# Fitting a Nanobody to a Winged Helix-Turn-Helix Domain

The target is a winged helix-turn-helix domain-containing protein from Bacteroidota.

Target sequence: MREFIARVRVIFRRNEEKARYSSPQSAQIIIAGLEIDVDKRKVMLRGERIELSPREFELIVLLASNPCRSYSRKQLLSLVWGYDFEGYEHTVNTRINRLRGKIETDVSSPTFILTTWGIGYRFNEEL

Starting nanobody, the first reference: QVQLQESGGGLVQPGGSLRLSCAASGTDANLGLLGWYRQAPGKERELVASINFDGNTRYAESVEGRFTISRDNVKNTLYLQMNSLKPEDTAMYYCRDLISNSWGQGTQVTVSS

Structure prediction before any mutation:
């Protein structure tokens, strides 16, 4: 079952899905045609394999597993790159832009990875 | 890099309980997605439970209702409370940072009479 709402699930489960949604032994996130297999580090979008760099993959997993949370660039540096030094925040912008280029139909009007003005980035919780 | 260390495994009788701990070090306090995996002899490693930064949890069907995953973001520690243990729960248990793909060394849980 998928009532409208975006179902951000690490799927062990569970409840409504086709075979690839219901692997009880693997971590998966499935939202609006985006399918993230965390164990295999594989991303599918509407049936097409999307090749992500390691940092792009880590970004999408972090954001998609926490869709109600906006992350500042400093937080993303720490969580994904392991950096705690100032001055590297532009690295995040660059990687987000490349990630959007691979998963957004229109990068000027993103639907998966949103900007939270004054804070940073978030995954769209209303997918 | 995140360094993960499990503890709390051991031998327990069926119906008993254990609490596993996983201490995280070498990173800041805001790990975004953590999980417990287990590997029984001769089987592949499987996801048991996961918890995101905000405390939202997911469980394998085989453990739901018996196991509880939790995290202490101040101590950077992940826990697995394991109740009503069965022989089928016998495995090496690993904690994992699912973002960085870092694993602990594992702690053995054996459920035997």
């Amino acid at each position: 079952m998928r009532e409208f709402i975006a179902r951000v699930r690490v799927i062990f489960r569970r409840n409504e899905e086709k075979a690839r949604y219901s692997s009880p032994q693997s971590a998966q996130i499935i939202i609006a045609g985006l399918e993230i297999d965390v164990d295999k580090r594989k991303v599918m979008l509407r049936g097409e394999r999307i090749e992500l760099s390691p940092r792009e993959f880590e970004l999408i997993v972090l954001l998609a597993s926490n869709p109600c949370r906006s992350y500042s660039r400093k937080q993303l540096l720490s969580l994904v790159w392991g950096y705690d030094f100032e001055g590297y925040e532009h690295t995040v912008n660059t990687r987000i832009n490349r990630l959007r280029g691979k998963i957004e139909t229109d990068v000027s009007s993103p639907t998966f990875i949103l900007t939270t003005w004054g804070i940073g980035y978030r995954f769209n919780e209303e997918l | 890099q995140v360094q993960l260390q499990e503890s709390g495994g051991g031998l327990v009788q069926p119906g008993g309980s254990l609490r596993l701990s996983c201490a995280a070090s070498g990173t800041d306090a805001n790990l975004g997605l953590l999980g417990w995996y287990r590997q029984a002899p001769g089987k592949e490693r499987e996801l048991v439970a996961s918890i995101n930064f905000d405390g939202n949890t997911r469980y394998a069907e085989s453990v739901e209702g018996r196991f509880t995953i939790s995290r202490d973001n101040v101590k950077n520690t992940l826990y697995l409370q394991m109740n009503s243990l069965k022989p089928e729960d016998t495995a090496m248990y690993y904690c994992r940072d699912l973002i960085s793909n870092s694993w602990g060394q594992g702690t053995q849980v054996t459920v035997s009479s």

Every structure and every binding outcome described here is a computed prediction, not a laboratory measurement.

## G to P at position 32, F to M at position 53, I to V at position 99

Counting straight along the nanobody chain, what happens when CDR1 takes G to P at position 32, CDR2 takes F to M at position 53 and CDR3 takes I to V at position 99?

The trio scores far above the starting design in the predictions. Binder G32 offers only a backbone H-bond to the target's N66; P32 keeps it and also packs on the target's L62. M53 retains F53's contacts, a backbone H-bond to N66 and packing on R69. V99 gives up I99's packing on V61 but stays against E58 and L62, and its backbone gains an H-bond to R41. The added nonpolar contact at position 32 may contribute, though the three effects are not separated. All three substitutions carry forward into the new reference.

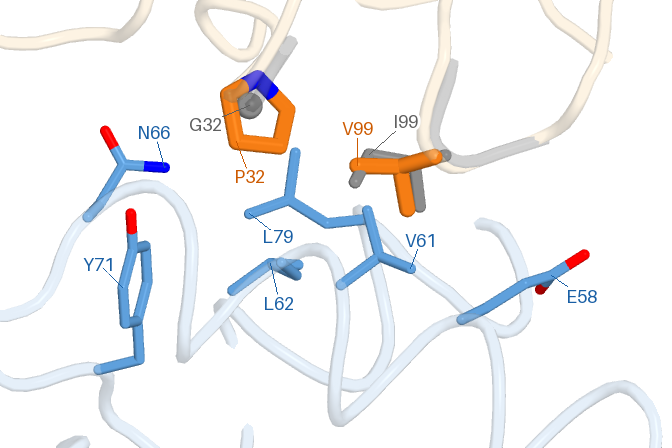
Close-up of I to V at position 99 and G to P at position 32, old side chains gray, new ones orange, and target residues including E58, L62 and N66 blue. Dashes in these pictures mark polar contacts in a single prediction; the description keeps to bonds found in a majority of the models.

## P to G at position 32, L to M at position 34, V to I at position 99

If positions 32 and 99 return to their starting residues while L becomes M at position 34 in CDR1, does the design hold its level?

It does not: the combination is computed to be unfavorable, by a plain margin. G32 now only grazes the target's L62 and N66, where P32 packs on the first and H-bonds to the second. Position 34 has no steady target contact before or after. I99 regains packing on V61 and keeps the backbone H-bond to R41, and binder M53 newly touches L79. The weakened contact at position 32 is a likely reason, but the step cannot isolate it. The reference stays as it was.

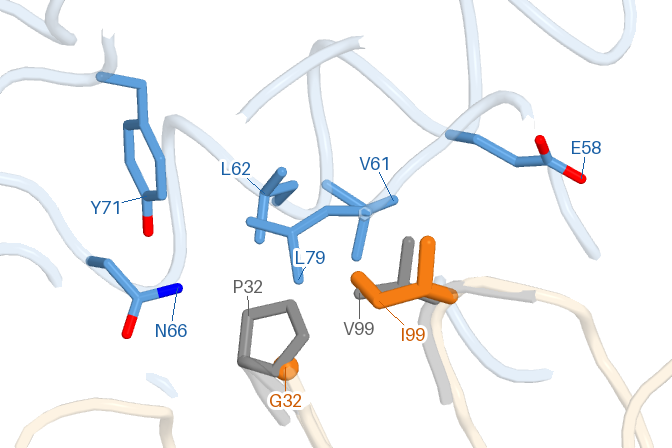
Close-up of V to I at position 99 and P to G at position 32, with target residues including E58, V61, L62 and N66.

## N to H at position 52, D to R at position 54, V to I at position 99

What should one expect from N to H at position 52 and D to R at position 54, both in CDR2, together with V to I at position 99?

This step is expected to hurt badly, and the model no longer places the binder reliably. In the reference, the N52 side chain H-bonds to the backbone of the target's S65, while D54 forms a salt bridge with R69. Putting R at position 54 probably sets positive charge against positive charge. How much H52 or I99 adds to the damage is unknown, and the reference is unchanged.

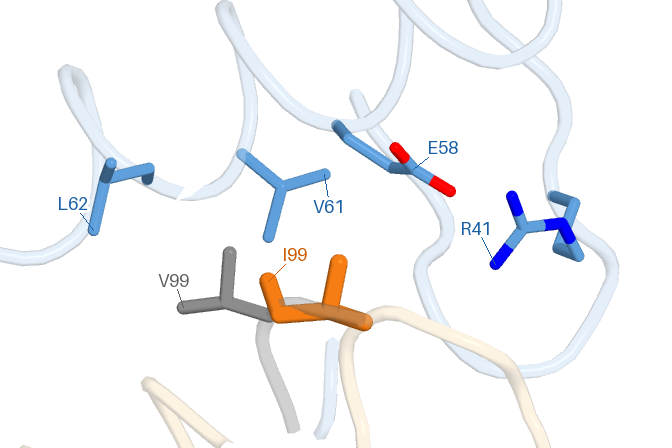
Close-up of V to I at position 99, with target residues R41, E58, V61 and L62.

## R to F at position 58, R to L at position 96

Can two arginines, R58 in CDR2 and R96 in CDR3, give way to nonpolar F and L?

Together the substitutions score far below the reference, with no dependable placement of the variant. R58 packs on the target's F12, and R96 forms a salt bridge with D39 despite sitting near the like-charged R41. L96 has no charge with which to pair with D39, a plausible part of the loss. F58 may matter too, and nothing here divides the blame. Neither substitution is kept.

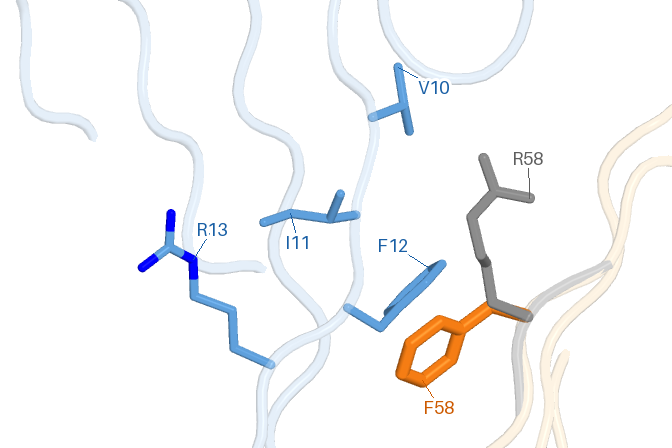
Close-up of R to F at position 58, the variant laid onto the earlier design's pose, with target residues V10, I11, F12 and R13.

## L to N at position 33

Does a polar side chain suit the middle of CDR1, with L to N at position 33 as the only substitution?

N33 is computed to be strongly unfavorable, even though it gains H-bonds. L33 packs on the target's S65; N33 H-bonds to both S65 and N66. The pose shifts, and binder R96 picks up an H-bond to the backbone of V38. In exchange, binder A29 loses its packing on L79 and P32 its backbone H-bond to N66. The new polar contacts apparently do not repay the nonpolar side chain and the neighboring contacts lost. L33 remains in the reference.

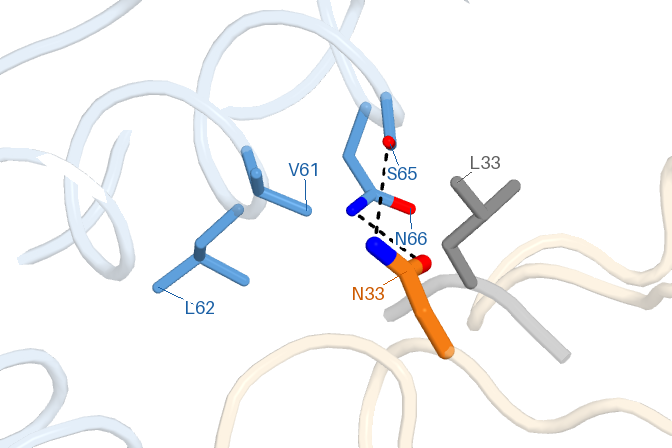
Close-up of L to N at position 33, with target residues V61, L62, S65 and N66.

## G to W at position 26, S to W at position 50, N to W at position 101

Would three large aromatics, replacing G26 in CDR1, S50 in CDR2 and N101 in CDR3, strengthen the interface by covering more of the target?

The triple substitution scores far below the reference, despite wider contact. W26 touches nothing steadily, as G26 did. W50 packs on the target's F12, A27, Q28 and I29, where S50 only brushed F12. W101 covers V38, D39 and R41, where N101 packed on R41 alone. Binder V99 loses its backbone H-bond to R41, and R96 moves away from that same like-charged residue. Bulk may disturb the fit, but the contacts alone do not account for so large a drop. The reference stands.

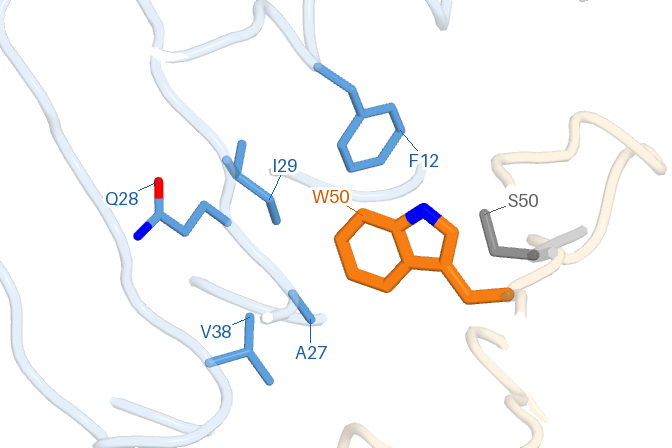
Close-up of S to W at position 50, with target residues F12, A27, Q28, I29 and V38.

## P to L at position 32, R to Q at position 58

Is a different nonpolar residue enough at position 32, with L replacing P, while R58 becomes the neutral Q?

The pair is expected to hurt, and by a large margin. L32 merely skims the target's L79, losing P32's packing on L62 and its backbone H-bond to N66. Q58 looks well placed: its side chain H-bonds to the backbone of V10, and it packs on V10 and F12. Binder L31, N52 and D54 also gain contacts, while A29 and M53 lose some. The losses around position 32 may outweigh these gains, but the charge removed from position 58 is a rival explanation. P32 and R58 stay.

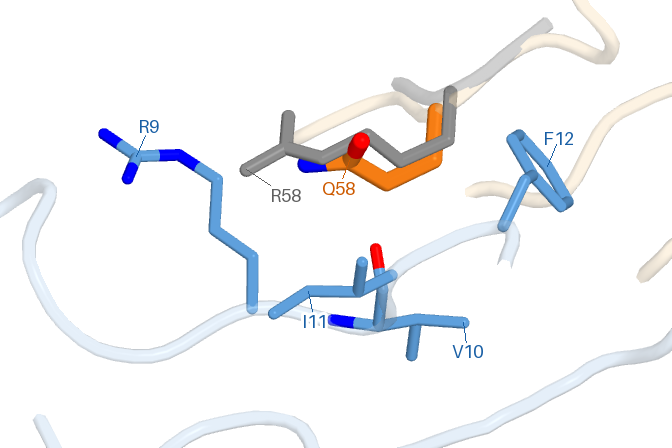
Close-up of R to Q at position 58, with target residues R9, V10, I11 and F12.

## P to S at position 32, L to V at position 33, V to A at position 99

How much can the binder's side chains shrink at once, with S at position 32, V at position 33 and A at position 99?

Not this much, according to the predictions: the variant falls far below the reference and its placement is unreliable. P32 and V99 both pack on the target's L62, and L33 packs on S65. All three replacements are smaller, so reduced nonpolar contact is a reasonable inference, with no single culprit identified. Nothing carries forward.

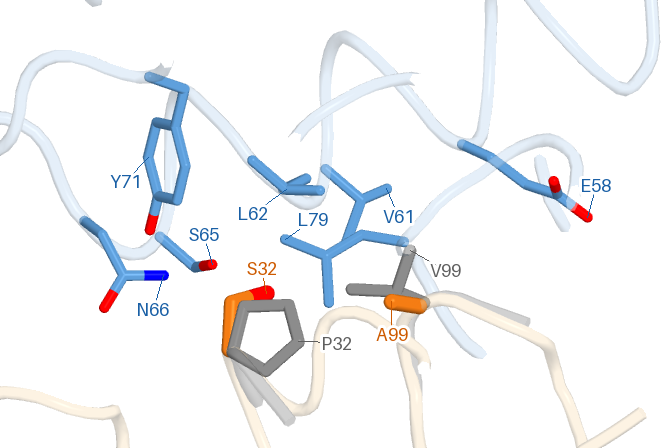
Close-up of V to A at position 99 and P to S at position 32, the variant laid onto the earlier design's pose, with target residues including E58, L62, S65 and N66.

## M to L at position 53, V to I at position 99

Do two conservative exchanges, M to L at position 53 and V to I at position 99, leave the prediction level?

They score plainly below the reference. L53 preserves M53's backbone H-bond to the target's N66 and its packing on R69. I99 keeps V99's contacts and adds V61, while binder P32 adds L79. On contacts alone, the variant looks at least as good, so its lower score goes unexplained. M53 and V99 remain.

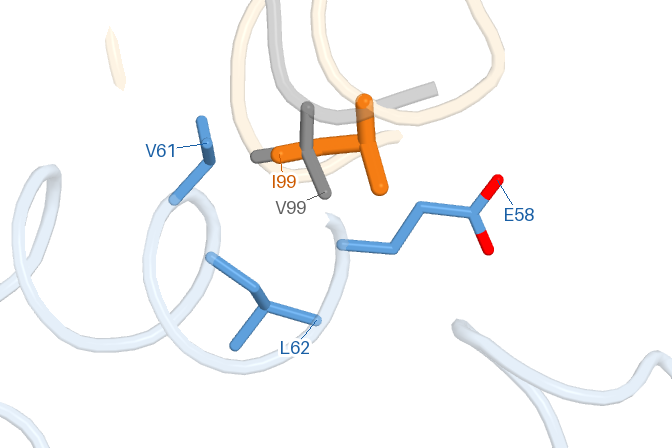
Close-up of V to I at position 99, with target residues E58, V61 and L62.

## L to Y at position 33

What does an aromatic side chain do in CDR1, with L to Y at position 33 tested alone?

Y33 is computed to be favorable, a plain gain over the reference. L33 packs on the target's S65; Y33 packs on S65 and V61. The pose shifts, bringing binder L47 against S26 while A29 loses L79 and R58 loses F12. The larger aromatic surface probably helps by reaching V61. With no other substitution present, the gain belongs to this one, including the shift it brings. Y33 joins the reference.

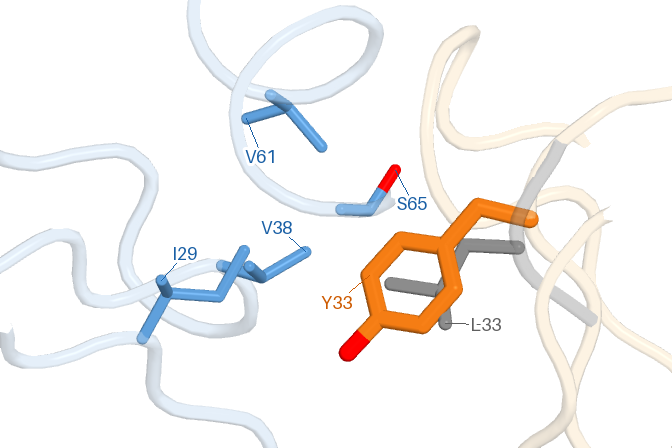
Close-up of L to Y at position 33, with target residues I29, V38, V61 and S65.

## Y to L at position 33, N to G at position 52, R to Y at position 58

What follows when Y33 reverts to L, N52 loses its side chain to G, and R58 becomes the aromatic Y?

The prediction drops far below the reference, and the binder settles in a different pose. L33 now packs on the target's V38 and R41 instead of V61 and S65. G52 barely meets D39 and cannot supply N52's side-chain H-bond to the backbone of S65. Y58 packs on R41 and P54, whereas R58 H-bonds to the backbone of Q28. Losing that side chain at position 52 may loosen the original arrangement, though all three changes could contribute. The reference is retained.

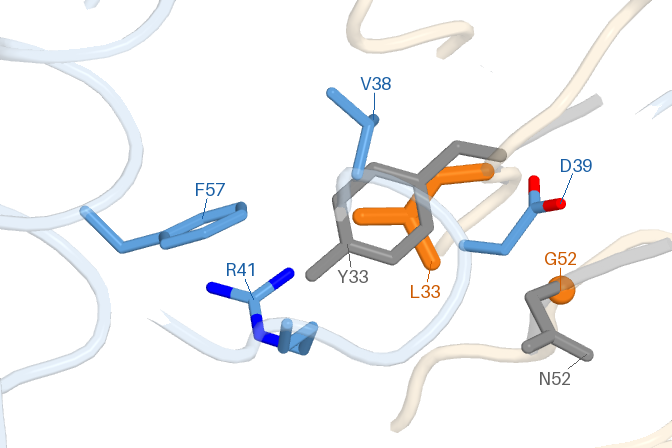
Close-up of Y to L at position 33 and N to G at position 52, the old binder laid onto the new pose, with target residues V38, D39, R41 and F57.

## P to S at position 32, Y to M at position 33, D to S at position 54

Can the binder manage with S at position 32, a flexible M at position 33 and an uncharged S at position 54?

This combination is expected to hurt greatly, and its modelled placement cannot be trusted. The residues replaced are P32, which meets the target's L62 and N66; Y33, which packs on V61 and S65; and D54, which is salt-bridged to R69. S54 carries no charge to pair with R69, a likely but unisolated cost. All three originals stay.

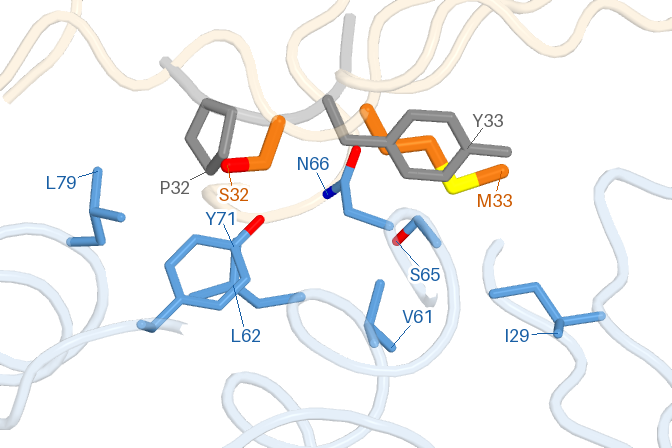
Close-up of P to S at position 32 and Y to M at position 33, with target residues including V61, L62, S65 and N66.

## P to L at position 32, R to N at position 96, V to Y at position 99

What if L replaces P32 while CDR3 exchanges R96 for N and V99 for the much larger Y?

The trio scores far below the reference, again without a reliable pose. R96 holds a salt bridge with the target's D39 and H-bonds to the backbone of V38; V99 packs on E58 and L62. Neutral N96 cannot keep the salt bridge, which may explain part of the fall. L32 and Y99 are equally open to suspicion, and the reference does not change.

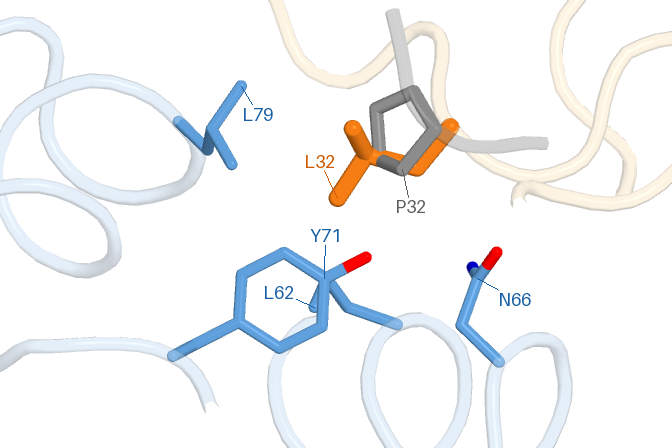
Close-up of P to L at position 32, the variant laid onto the earlier design's pose, with target residues L62, N66, Y71 and L79.

## G to S at position 55, S to T at position 100

Do two small substitutions, G to S at position 55 in CDR2 and S to T at position 100 in CDR3, make any difference?

They do: the pair scores plainly above the reference. S55 has no steady target contact, just like G55. T100 still brushes the target's R41 and E58, and now lightly reaches L79 and V80. Elsewhere, binder P32 packs on L79, M53 on N66 and R58 on F12. T100's extra methyl group may help, but S55 cannot be ruled out as a contributor. Both enter the new reference.

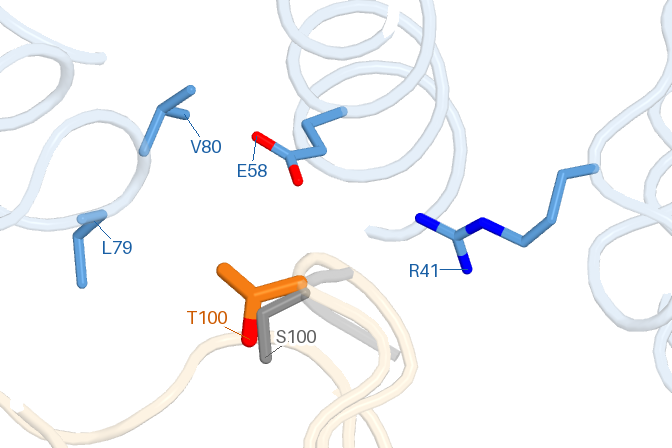
Close-up of S to T at position 100, with target residues R41, E58, L79 and V80.

## M to R at position 53, R to Q at position 58, T to S at position 100

Does moving positive charge within CDR2, by M to R at position 53 and R to Q at position 58, work alongside T to S at position 100?

The result is computed to be strongly unfavorable, with no trustworthy placement. M53 packs on the target's N66 and R69, so R53 probably brings like charges together. R58 H-bonds to the backbone of V10 and packs on V10 and F12, and T100 makes only light contacts. The share owed to each substitution remains unknown. The reference holds.

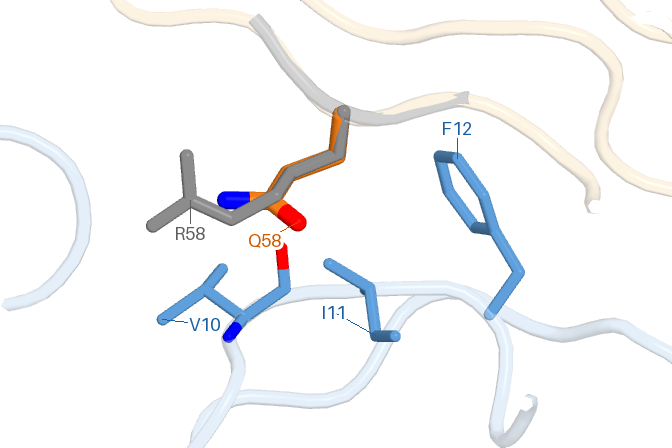
Close-up of R to Q at position 58, the variant laid onto the earlier design's pose, with target residues V10, I11 and F12.

## P to A at position 32, M to G at position 53, T to S at position 100

How does the binder fare when positions 32, 53 and 100 are all trimmed, to A, G and S?

It scores below the reference, a plain loss rather than a severe one. A32 barely meets the target's L79, without P32's packing on L62 or backbone H-bond to N66. G53 only grazes N66 and R69, and S100 no longer reaches L79 or V80. Binder L31 compensates in part by packing on R69, Q75 and L79. Less side-chain surface fits the decline, but the trims are not separable. None is adopted.

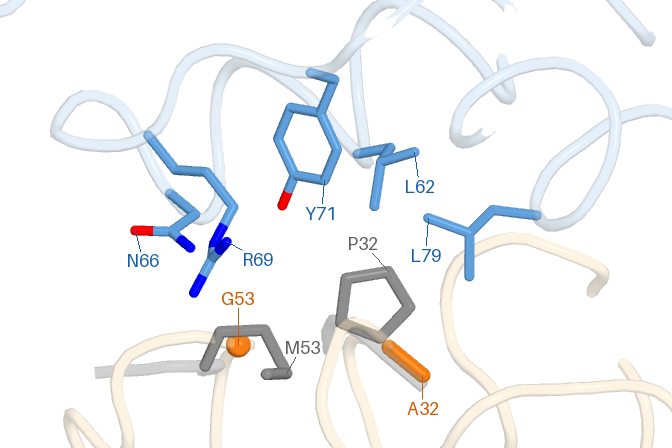
Close-up of P to A at position 32 and M to G at position 53, with target residues including L62, N66, R69 and L79.

## R to M at position 58, T to W at position 100

Can M at position 58 and a large aromatic W at position 100 improve on R58 and T100?

The two substitutions are expected to hurt substantially. M58 packs on the target's V8, abandoning R58's H-bond to the backbone of V10 and its packing on V10 and F12. W100 gains much: a side-chain H-bond to the backbone of L79, plus packing on L79, V80, W81 and G82. Those gains evidently do not rescue the design; losing R58's polar contact may be one reason, and W100's bulk another. The reference remains in place.

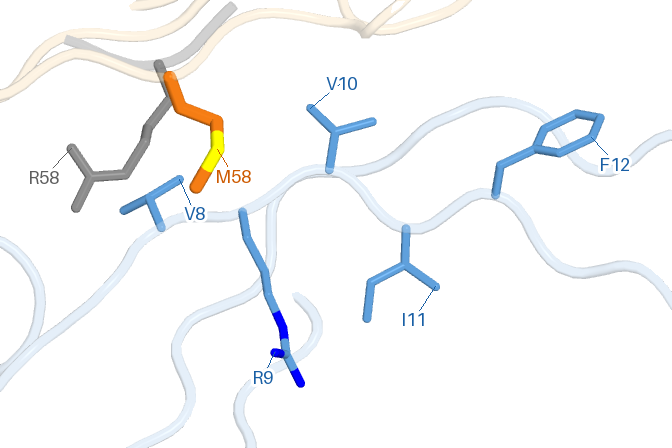
Close-up of R to M at position 58, with target residues V8, V10, I11 and F12.

## The best design and what this target wants

The best design carries P32, Y33, M53, S55, V99 and T100 in place of the starting residues, and is predicted to bind far better than the start.

Best design: QVQLQESGGGLVQPGGSLRLSCAASGTDANLPYLGWYRQAPGKERELVASINMDSNTRYAESVEGRFTISRDNVKNTLYLQMNSLKPEDTAMYYCRDLVTNSWGQGTQVTVSS

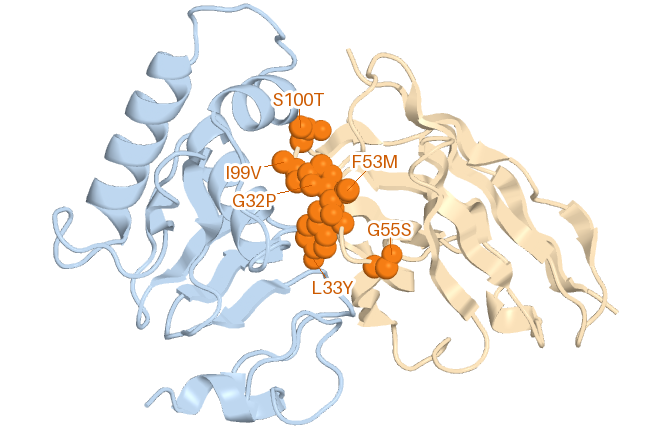
The whole complex, target pale blue and binder pale orange, with side chains that differ from the start as orange spheres.

The predictions favor a binder that meets a mixed surface with matched chemistry. In CDR1, position 33 gives the clearest lesson: Y improves on L when tested alone, and N alone hurts badly, so a large aromatic suits the target's V61 and S65. Position 32 favors P beside L62, L79 and N66; G, L, S and A all appear in losing variants, though always with other substitutions.

In CDR2, N52 is worth keeping for its side-chain H-bond to the backbone of S65, and D54 for its negative charge facing R69. R58 serves V10 and F12, and no variant with F, Q, Y or M there succeeds. M53 is the safest choice at its position, but the evidence is less specific, since L keeps the same contacts and still scores lower in company.

In CDR3, R96 needs its positive charge for D39. V99 suits the patch around E58 and L62; I, A and Y all accompany losses. At position 100, T is a modest choice whose benefit is shared with S55.

What to avoid is like charge near R69, loss of the charged partner for D39, and the assumption that more contact means better binding. The variants with added W gain surface and still fall far behind. Because most substitutions were tested together, only the lessons from position 33 stand on their own.